The target is [ribosomal protein bS18]-alanine N-acetyltransferase from Loigolactobacillus.

Target sequence: MVFYFPTKTDLVAHAAKLSKACFQLCEASYQFGSPWSQTSFQENMQTDYQFYGFLKLNGRLVGFVSYTKLFAELEITNLAIHRDFQRQGLAWALWQRLLARQTEACRFLLEVRGTNLAAQQLYQKLGFQLLTQRKAYYANPTEDALVMEKYWQGR

Starting minibinder: RFIARFDSLDEIAAALYRLFQEQGDPVNAEKAREVRSFSGEEKRIRLKVLLQDRLRHFRENGNPDYPIVKDIYEQFKKIP

Predicted starting complex, target first:
């Protein structure tokens, strides 16, 4: 099991390949398909303050976390494990590596579809709590989002 | 709703605050409001990240106010 948190330079250099892999994984893993187009993943990888962590098994990309980090606040934009590798603690493992990289106190935020009970249960297990709701936040289909937060003391 | 001309980062932030309040998005409305309490470079960075995030989200979710946020972002880029 290999974790890869690229530098921004490496992320940009590999953005075409990595964005395709992220998109395909999300298409396979989310109830309503990928929340982002492949183009949006690629543009995000090339944008400042956007970071990715990848999980590989035997050279195969099987999961990733994408996030914005701005000072003491991290917004998780995706946390996904390929459907064939779910229920093996891999999301937990990837999350623990992201936490271990945060040496100072910080706040995590994320949004999740109100009907995505599996993701909500995962985030609750990771220590997130409900903060608020955003109306008609998602499309295809139209749906509200739950906003969840977690405080981290740092390592 | 109106795409006005903005001459400062604080005017951009105020416009975003009103937009996100109208969108029922209190988290991003608060982010826009808080920008005014920061100085110089930090203010610009926080506003840039907020605009880029909301542009992506509005585009991916077909929000009808995408053109408004995009115009605000183009104006943001021209503020010295």
């Amino acid at each position: 099991m290999v974790f890869y948190f690229p530098t921004k330079t490496d992320l940009v250099a590999h953005a075409a390949k990595l964005s395709k892999a992220c998109f395909q994984l999300c298409e396979a893993s989310y109830q309503f398909g990928s929340p982002w187009s492949q183009t949006s993943f690629q543009e995000n990888m090339q944008t400042d303050y956007q970071f990715y962590g990848f999980l590989k098994l035997n050279g195969r990309l099987v999961g990733f976390v994408s996030y914005t980090k701005l000072f003491a606040e991290l917004e998780i934009t995706n946390l996904a494990i390929h459907r064939d590798f779910q229920r093996q603690g891999l999301a937990w493992a990837l999350w623990q590596r992201l936490l271990a990289r945060q040496t100072e106190a910080c706040r995590f935020l994320l949004e999740v579809r109100g009907t995505n009970l599996a993701a909500q249960q995962l985030y609750q297990k990771l220590g997130f709590q409900l903060l608020t709701q955003r109306k008609a936040y998602y499309a295809n289909p139209t749906e509200d989002a739950l906003v969840m937060e977690k405080y981290w003391q740092g390592r | 709703r109106f795409i006005a001309r903005f001459d400062s980062l604080d005017e951009i932030a105020a416009a975003l605050y009103r937009l996100f309040q109208e969108q029922g998005d209190p988290v991003n409305a608060e982010k826009a409001r808080e920008v005014r309490s920061f100085s110089g470079e930090e203010k610009r960075i926080r506003l840039k990240v907020l605009l880029q995030d909301r542009l992506r989200h509005f585009r991916e979710n077909g929000n009808p106010d995408y053109p408004i946020v995009k115009d605000i972002y183009e104006q943001f880029k021209k503020i010295p």

Every structure and outcome here was computed, and none has been confirmed by experiment.

The first variant made three swaps in the binder's third helix: E42Q, I45R and R59E. Glu42 had rested on the target's Phe71 and Ile45 on its Tyr49, while Arg59 reached its Ser40 and Glu43. The set appeared highly detrimental to predicted binding, and no reliable complex emerged. Turning a salt bridge with Glu43 into a pair of like charges may have contributed, as may putting a charge in place of a greasy contact.

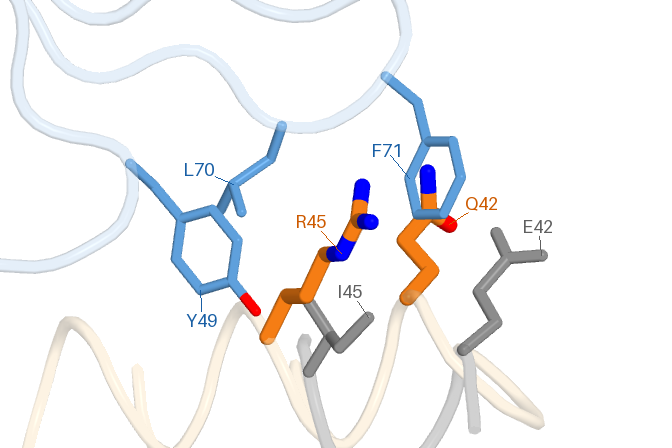
I45R and E42Q near the target's Tyr49, Leu70 and Phe71, with old side chains gray, new ones orange and target residues blue. Throughout, dashed lines are the polar contacts of just the one model drawn; the discussion ignores those that don't recur across predictions.

Next came F2K and R54E. The binder's Phe2 had no lasting contact, while Arg54 hydrogen-bonded to the target's Tyr137 but sat close to its positively charged Arg134. Under these swaps, predicted affinity went up, and this became the working design. Lys2 made no lasting contact either, and Glu54 only grazed Arg134. The binder's Asn28 gained a hydrogen bond to Arg134, and its Asp53 one to the target's Gln50. Relief of charge repulsion is the likeliest reason, though R54E was not tested alone.

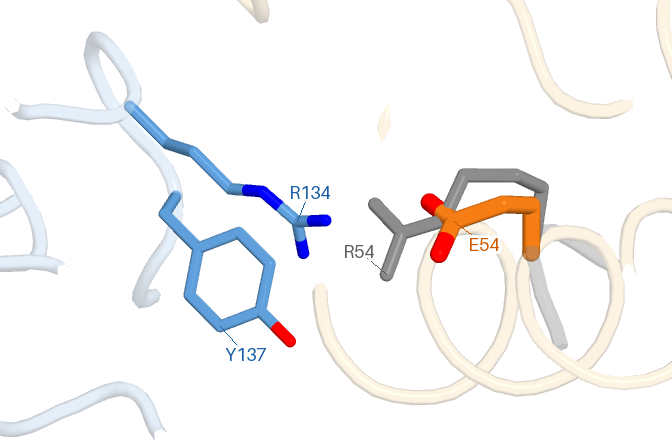
R54E beside the target's Arg134 and Tyr137.

E54Q and H57F changed that glutamate and the histidine lying against the target's Tyr137. With both, the binder was expected to bind far less tightly. Its placement was too uncertain to read contacts from, but losing the negative charge near Arg134 or the histidine's polar ring could have mattered.

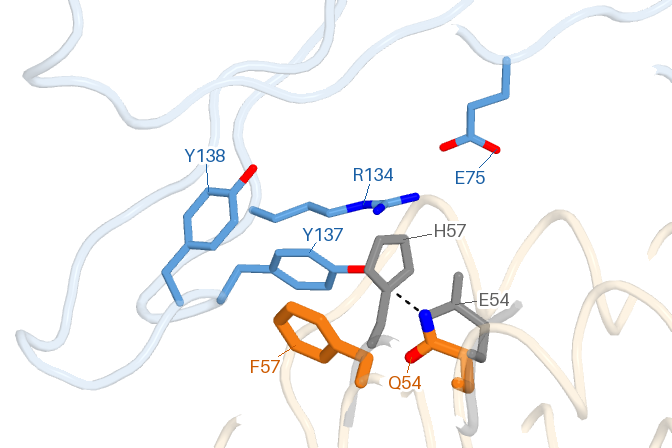
H57F and E54Q with the target's Glu75, Arg134, Tyr137 and Tyr138.

Another variant combined K31L, I45A and E60D. Lys31 had formed salt bridges with the target's Glu73 and Glu75, and Ile45 touched its Tyr49. Glu60 lay against the target's Trp36 and hydrogen-bonded to its Ser37 and Ser40. The variant was predicted to perform worse than the working design. Ala45 still reached Tyr49, but Leu31 lost both bridges and the shorter Asp60 kept only the bond to Ser40. Those two polar losses probably outweighed a new bridge from the binder's Arg46 to Glu73.

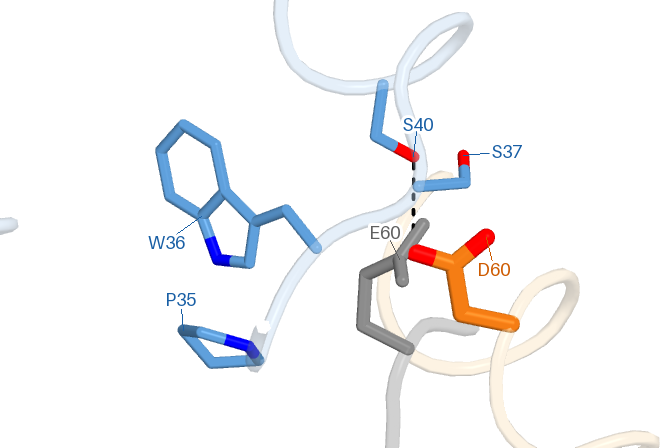
E60D beside the target's Trp36, Ser37 and Ser40.

E54Y and R56A replaced the glutamate near the target's Arg134 and the arginine resting on its Trp36. The pair appeared very harmful to predicted binding, leaving no trustworthy pose. Tyrosine lacks the negative charge and alanine offers little surface to a tryptophan ring, so either could have been responsible.

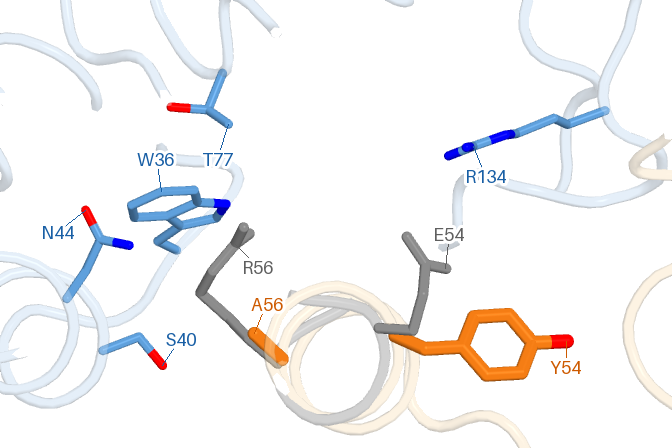
R56A and E54Y laid onto the earlier design's pose, with the target's Trp36, Asn44 and Arg134.

D25V and E60K altered two acidic residues: Asp25, salt-bridged to the target's Arg134, and Glu60, bonded to its Ser37 and Ser40. Under these swaps, computed affinity fell sharply, and the binder found no settled position. Valine cannot form a salt bridge, and lysine cannot accept hydrogen bonds as a carboxylate does, so two anchors may have failed together.

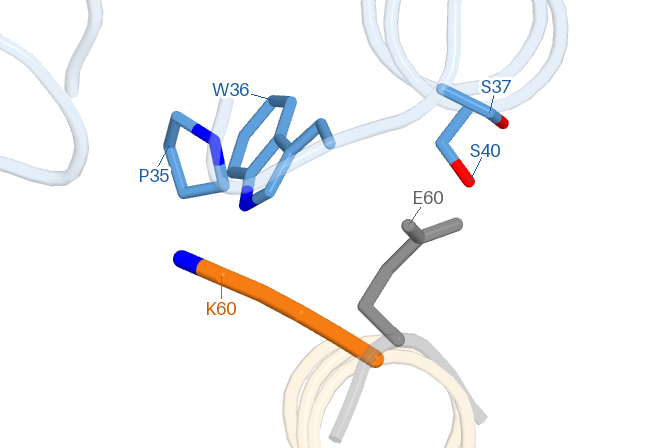
E60K laid onto the earlier design's pose, near the target's Trp36, Ser37 and Ser40.

Then came D53E and R59S. Asp53 had hydrogen-bonded to the target's Gln50 and Thr68, close to the like charge of its Glu75, and Arg59 held its Ser40 and Glu43. With these swaps, the binder was expected to bind much less tightly. Ser59 lost both partners, while Glu53 kept Thr68, dropped Gln50 and remained near Glu75. Giving up a salt bridge while retaining a repulsion plausibly explains the decline.

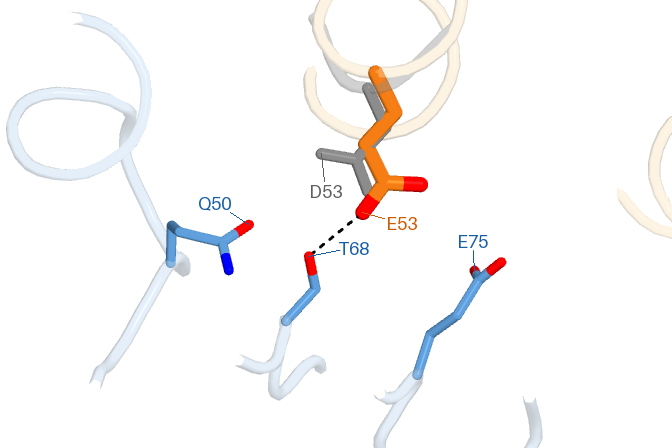
D53E among the target's Gln50, Thr68 and Glu75.

D25E and K48E changed two salt-bridging residues, the binder's Asp25 opposite the target's Arg134 and its Lys48 opposite the target's Asp48. This variant performed worse than the working design in the prediction. Neither glutamate made a lasting contact. Position 25 lost its bridge despite keeping its charge, which suggests that length matters there, although the charge reversal at 48 may share the blame.

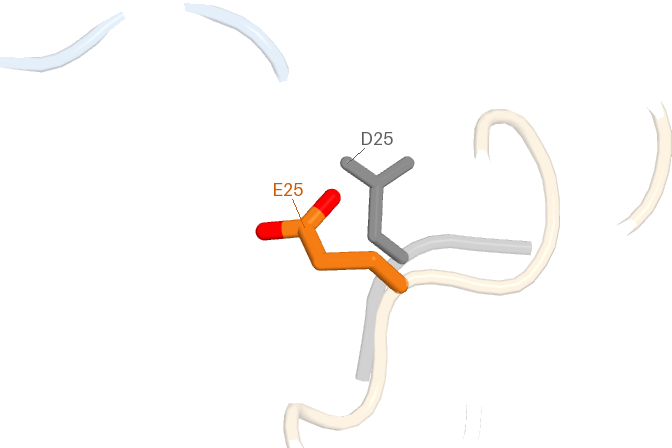
D25E, with the old binder laid onto the new pose and no target residue close enough to draw.

N28L and V49Y replaced an asparagine bonded to the target's Arg134 and a valine nestled against its Tyr49 and Leu70. Together they appeared strongly detrimental to modelled binding. Leu28 still leaned on Arg134. The binder's new tyrosine kept Leu70 and bonded to the target's Thr68 and Glu75, but it left the target's Tyr49, and the binder's Asp53 lost Gln50. The large ring may have disturbed a spot better suited to valine.

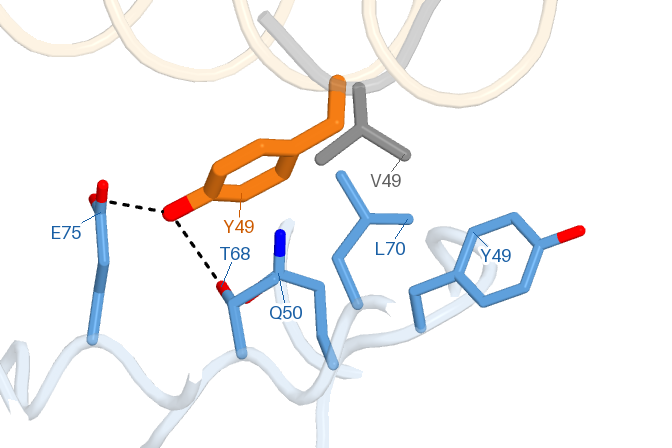
The binder's V49Y among the target's Tyr49, Gln50, Thr68, Leu70 and Glu75.

E54W and E60D revisited the glutamates facing the target's Arg134 and its Ser37 and Ser40. Under this pair, predicted affinity dropped steeply, and no dependable complex formed. Aspartate had already fallen short of Ser37 once, and removing the charge at 54 may have compounded that weakness.

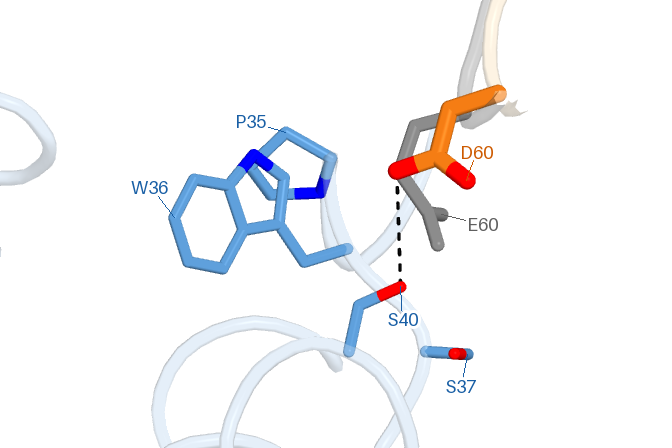
E60D near the target's Pro35, Trp36, Ser37 and Ser40.

V27L, D53W and H57M came next. Val27 had brushed the target's Leu109 and nearby residues, Asp53 bonded to its Gln50 and Thr68, and His57 lay on its Tyr137. With all three, the binder was expected to bind about as tightly, and the working design stayed unchanged. Leu27 settled against Leu109, Met57 kept Tyr137, and Trp53 reached the target's Trp36 and Thr77. New packing and the removal of an acid near Glu75 may have balanced the lost hydrogen bonds. Histidine was evidently not essential at 57 in this setting.

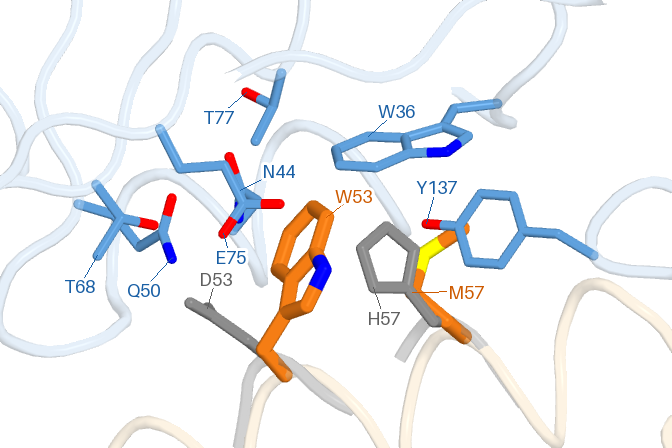
D53W and H57M with the target's Trp36, Gln50, Thr68, Thr77 and Tyr137.

E42I, D53S and E60W removed three acids, which had touched the target's Phe71, its Gln50 and Thr68, and its Trp36, Ser37 and Ser40, respectively. The variant was predicted to perform far worse than the working design and had no credible pose. Since position 53 had tolerated a drastic change, the lost hydrogen bonds at 60 are a likelier cause, though E42I cannot be excluded.

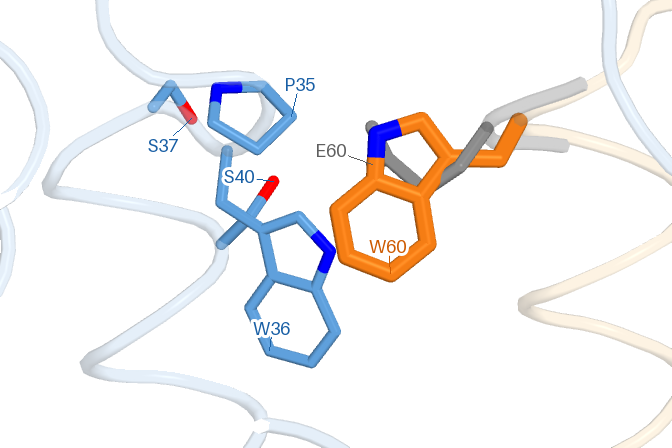
E60W beside the target's Trp36, Ser37 and Ser40.

K31R and R56I changed the lysine bridging the target's Glu73 and Glu75 and the arginine on its Trp36. The pair appeared highly beneficial to predicted binding and was carried forward. Arg31 kept both salt bridges, and Ile56 touched the target's Asn44 as well as Trp36, while the binder's Asn28 let go of Arg134. Arginine's broad charged tip may span two acids better, and isoleucine gives tryptophan a compact, greasy partner, but their contributions cannot be separated.

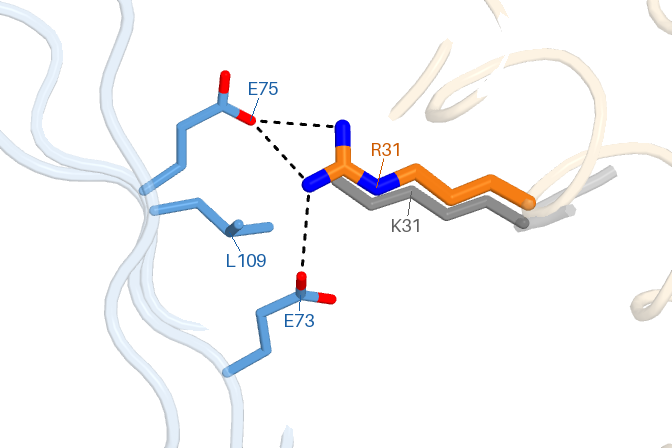
K31R with the target's Glu73, Glu75 and Leu109.

The following variant carried K48Y, N61Q and D71E. Lys48 had paired with the target's Asp48, Asn61 touched its Tyr138 and bonded to the backbone of its Ala139, and Asp71 had no lasting contact. Under these swaps, computed affinity held steady, and none was kept. The binder's Tyr48 traded the bridge for packing against the target's Thr47 and Tyr49, Gln61 preserved the backbone bond, and Glu71 stayed unengaged. These looked like even exchanges.

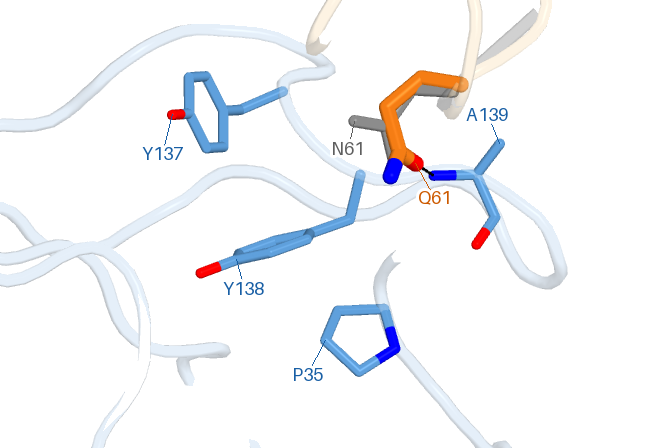
N61Q beside the target's Tyr137, Tyr138 and Ala139.

L19Y, F38M and D53N changed two residues without steady target contacts, along with the aspartate bonded to the target's Gln50 and Thr68. With them, the binder was expected to bind more tightly, and all three joined the working design. Asn53 kept both hydrogen bonds without placing a negative charge next to the target's Glu75, which is the most direct explanation. Tyr19 and Met38 made no steady contacts, although they could have helped indirectly.

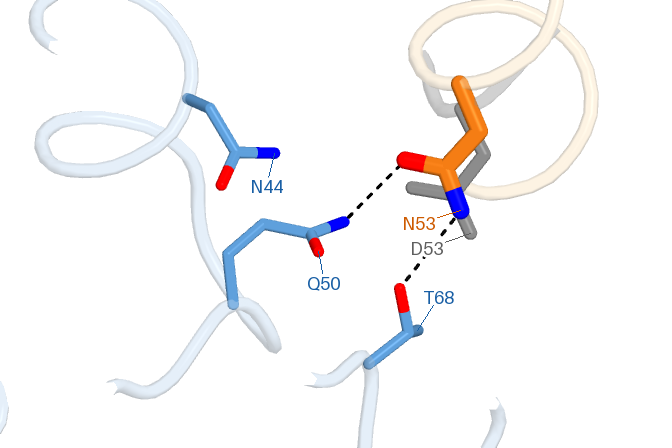
D53N with the target's Asn44, Gln50 and Thr68.

P26T and K48Y replaced the proline resting on the target's Thr132 and the lysine paired with its Asp48. The variant performed worse than the working design in the prediction. Tyr48 behaved as before, but Thr26 only skimmed Thr132. The binder's Gly24 lost its backbone bond to the target's Lys135, and Val27 slipped off the target's Arg134 and Val147. As K48Y had been tolerated earlier, proline's rigidity may have been holding this stretch in place.

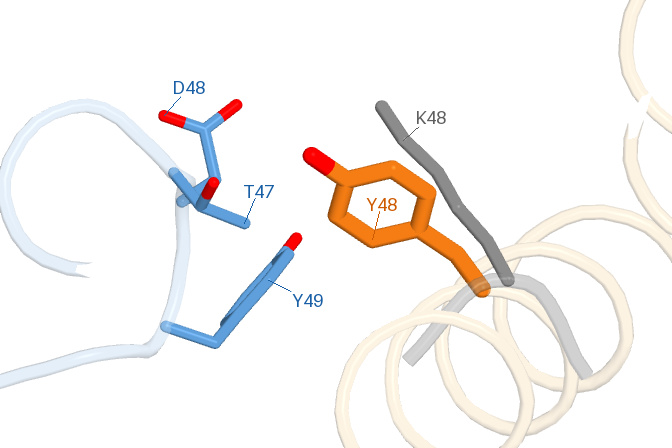
The binder's K48Y near the target's Thr47, Asp48 and Tyr49.

I45A and D71E changed the isoleucine on the target's Tyr49 and an aspartate with no steady partner. They appeared inconsequential for predicted binding and were not adopted. Ala45 still touched Tyr49, and Glu71 remained free. The binder's Met38 met the target's Phe71, while its Arg46 left that ring for a bridge to the target's Glu73. A small side chain seemed sufficient at 45.

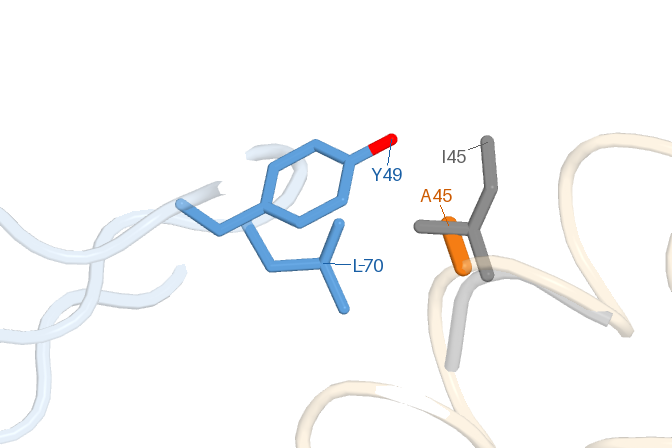
I45A beside the target's Tyr49 and Leu70.

The best design overall carried F2K, L19Y, K31R, F38M, D53N, R54E and R56I. It was predicted to bind far better than the starting binder, with a confidently modelled interface.

Final sequence: RKIARFDSLDEIAAALYRYFQEQGDPVNAERAREVRSMSGEEKRIRLKVLLQNELIHFRENGNPDYPIVKDIYEQFKKIP

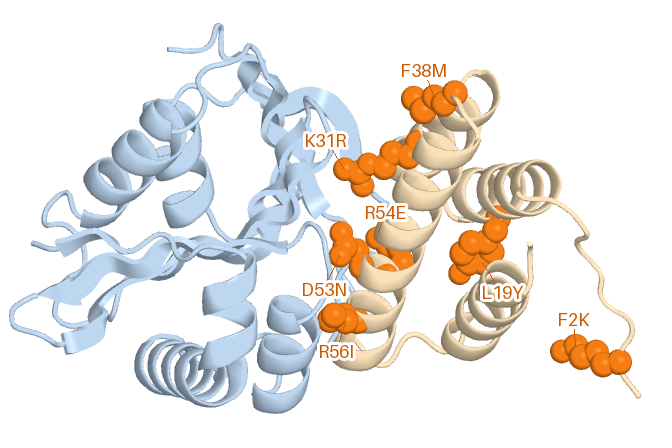
The final complex, with the target pale blue, the binder pale orange and side chains that differ from the start as orange spheres.

The predictions favor a binder that matches this target's charges. The target's Arg134 is best met by the binder's Asp25 and Glu54, both salt-bridged to it in the final model. Its Glu73 and Glu75 suit a positive residue at binder position 31, with arginine in the best design, and a neutral hydrogen-bonding residue such as asparagine at 53. Around the target's Trp36, Ser37, Ser40 and Glu43, the favored binder residues are hydrophobic Ile56, positive Arg59 and full-length Glu60.

The predictions also favor keeping the binder's Pro26 against the target's Thr132, and a compact hydrophobic residue at 49 against the target's Tyr49 and Leu70. Binder positions 45, 48, 57 and 61 each tolerated a replacement that still touched the target. Because swaps always came in groups, these preferences are inferences, but the moves to avoid appear to be placing like charges together, adding a bulky ring at 49, and giving up the charged side chains at 25, 31, 54, 59 or 60.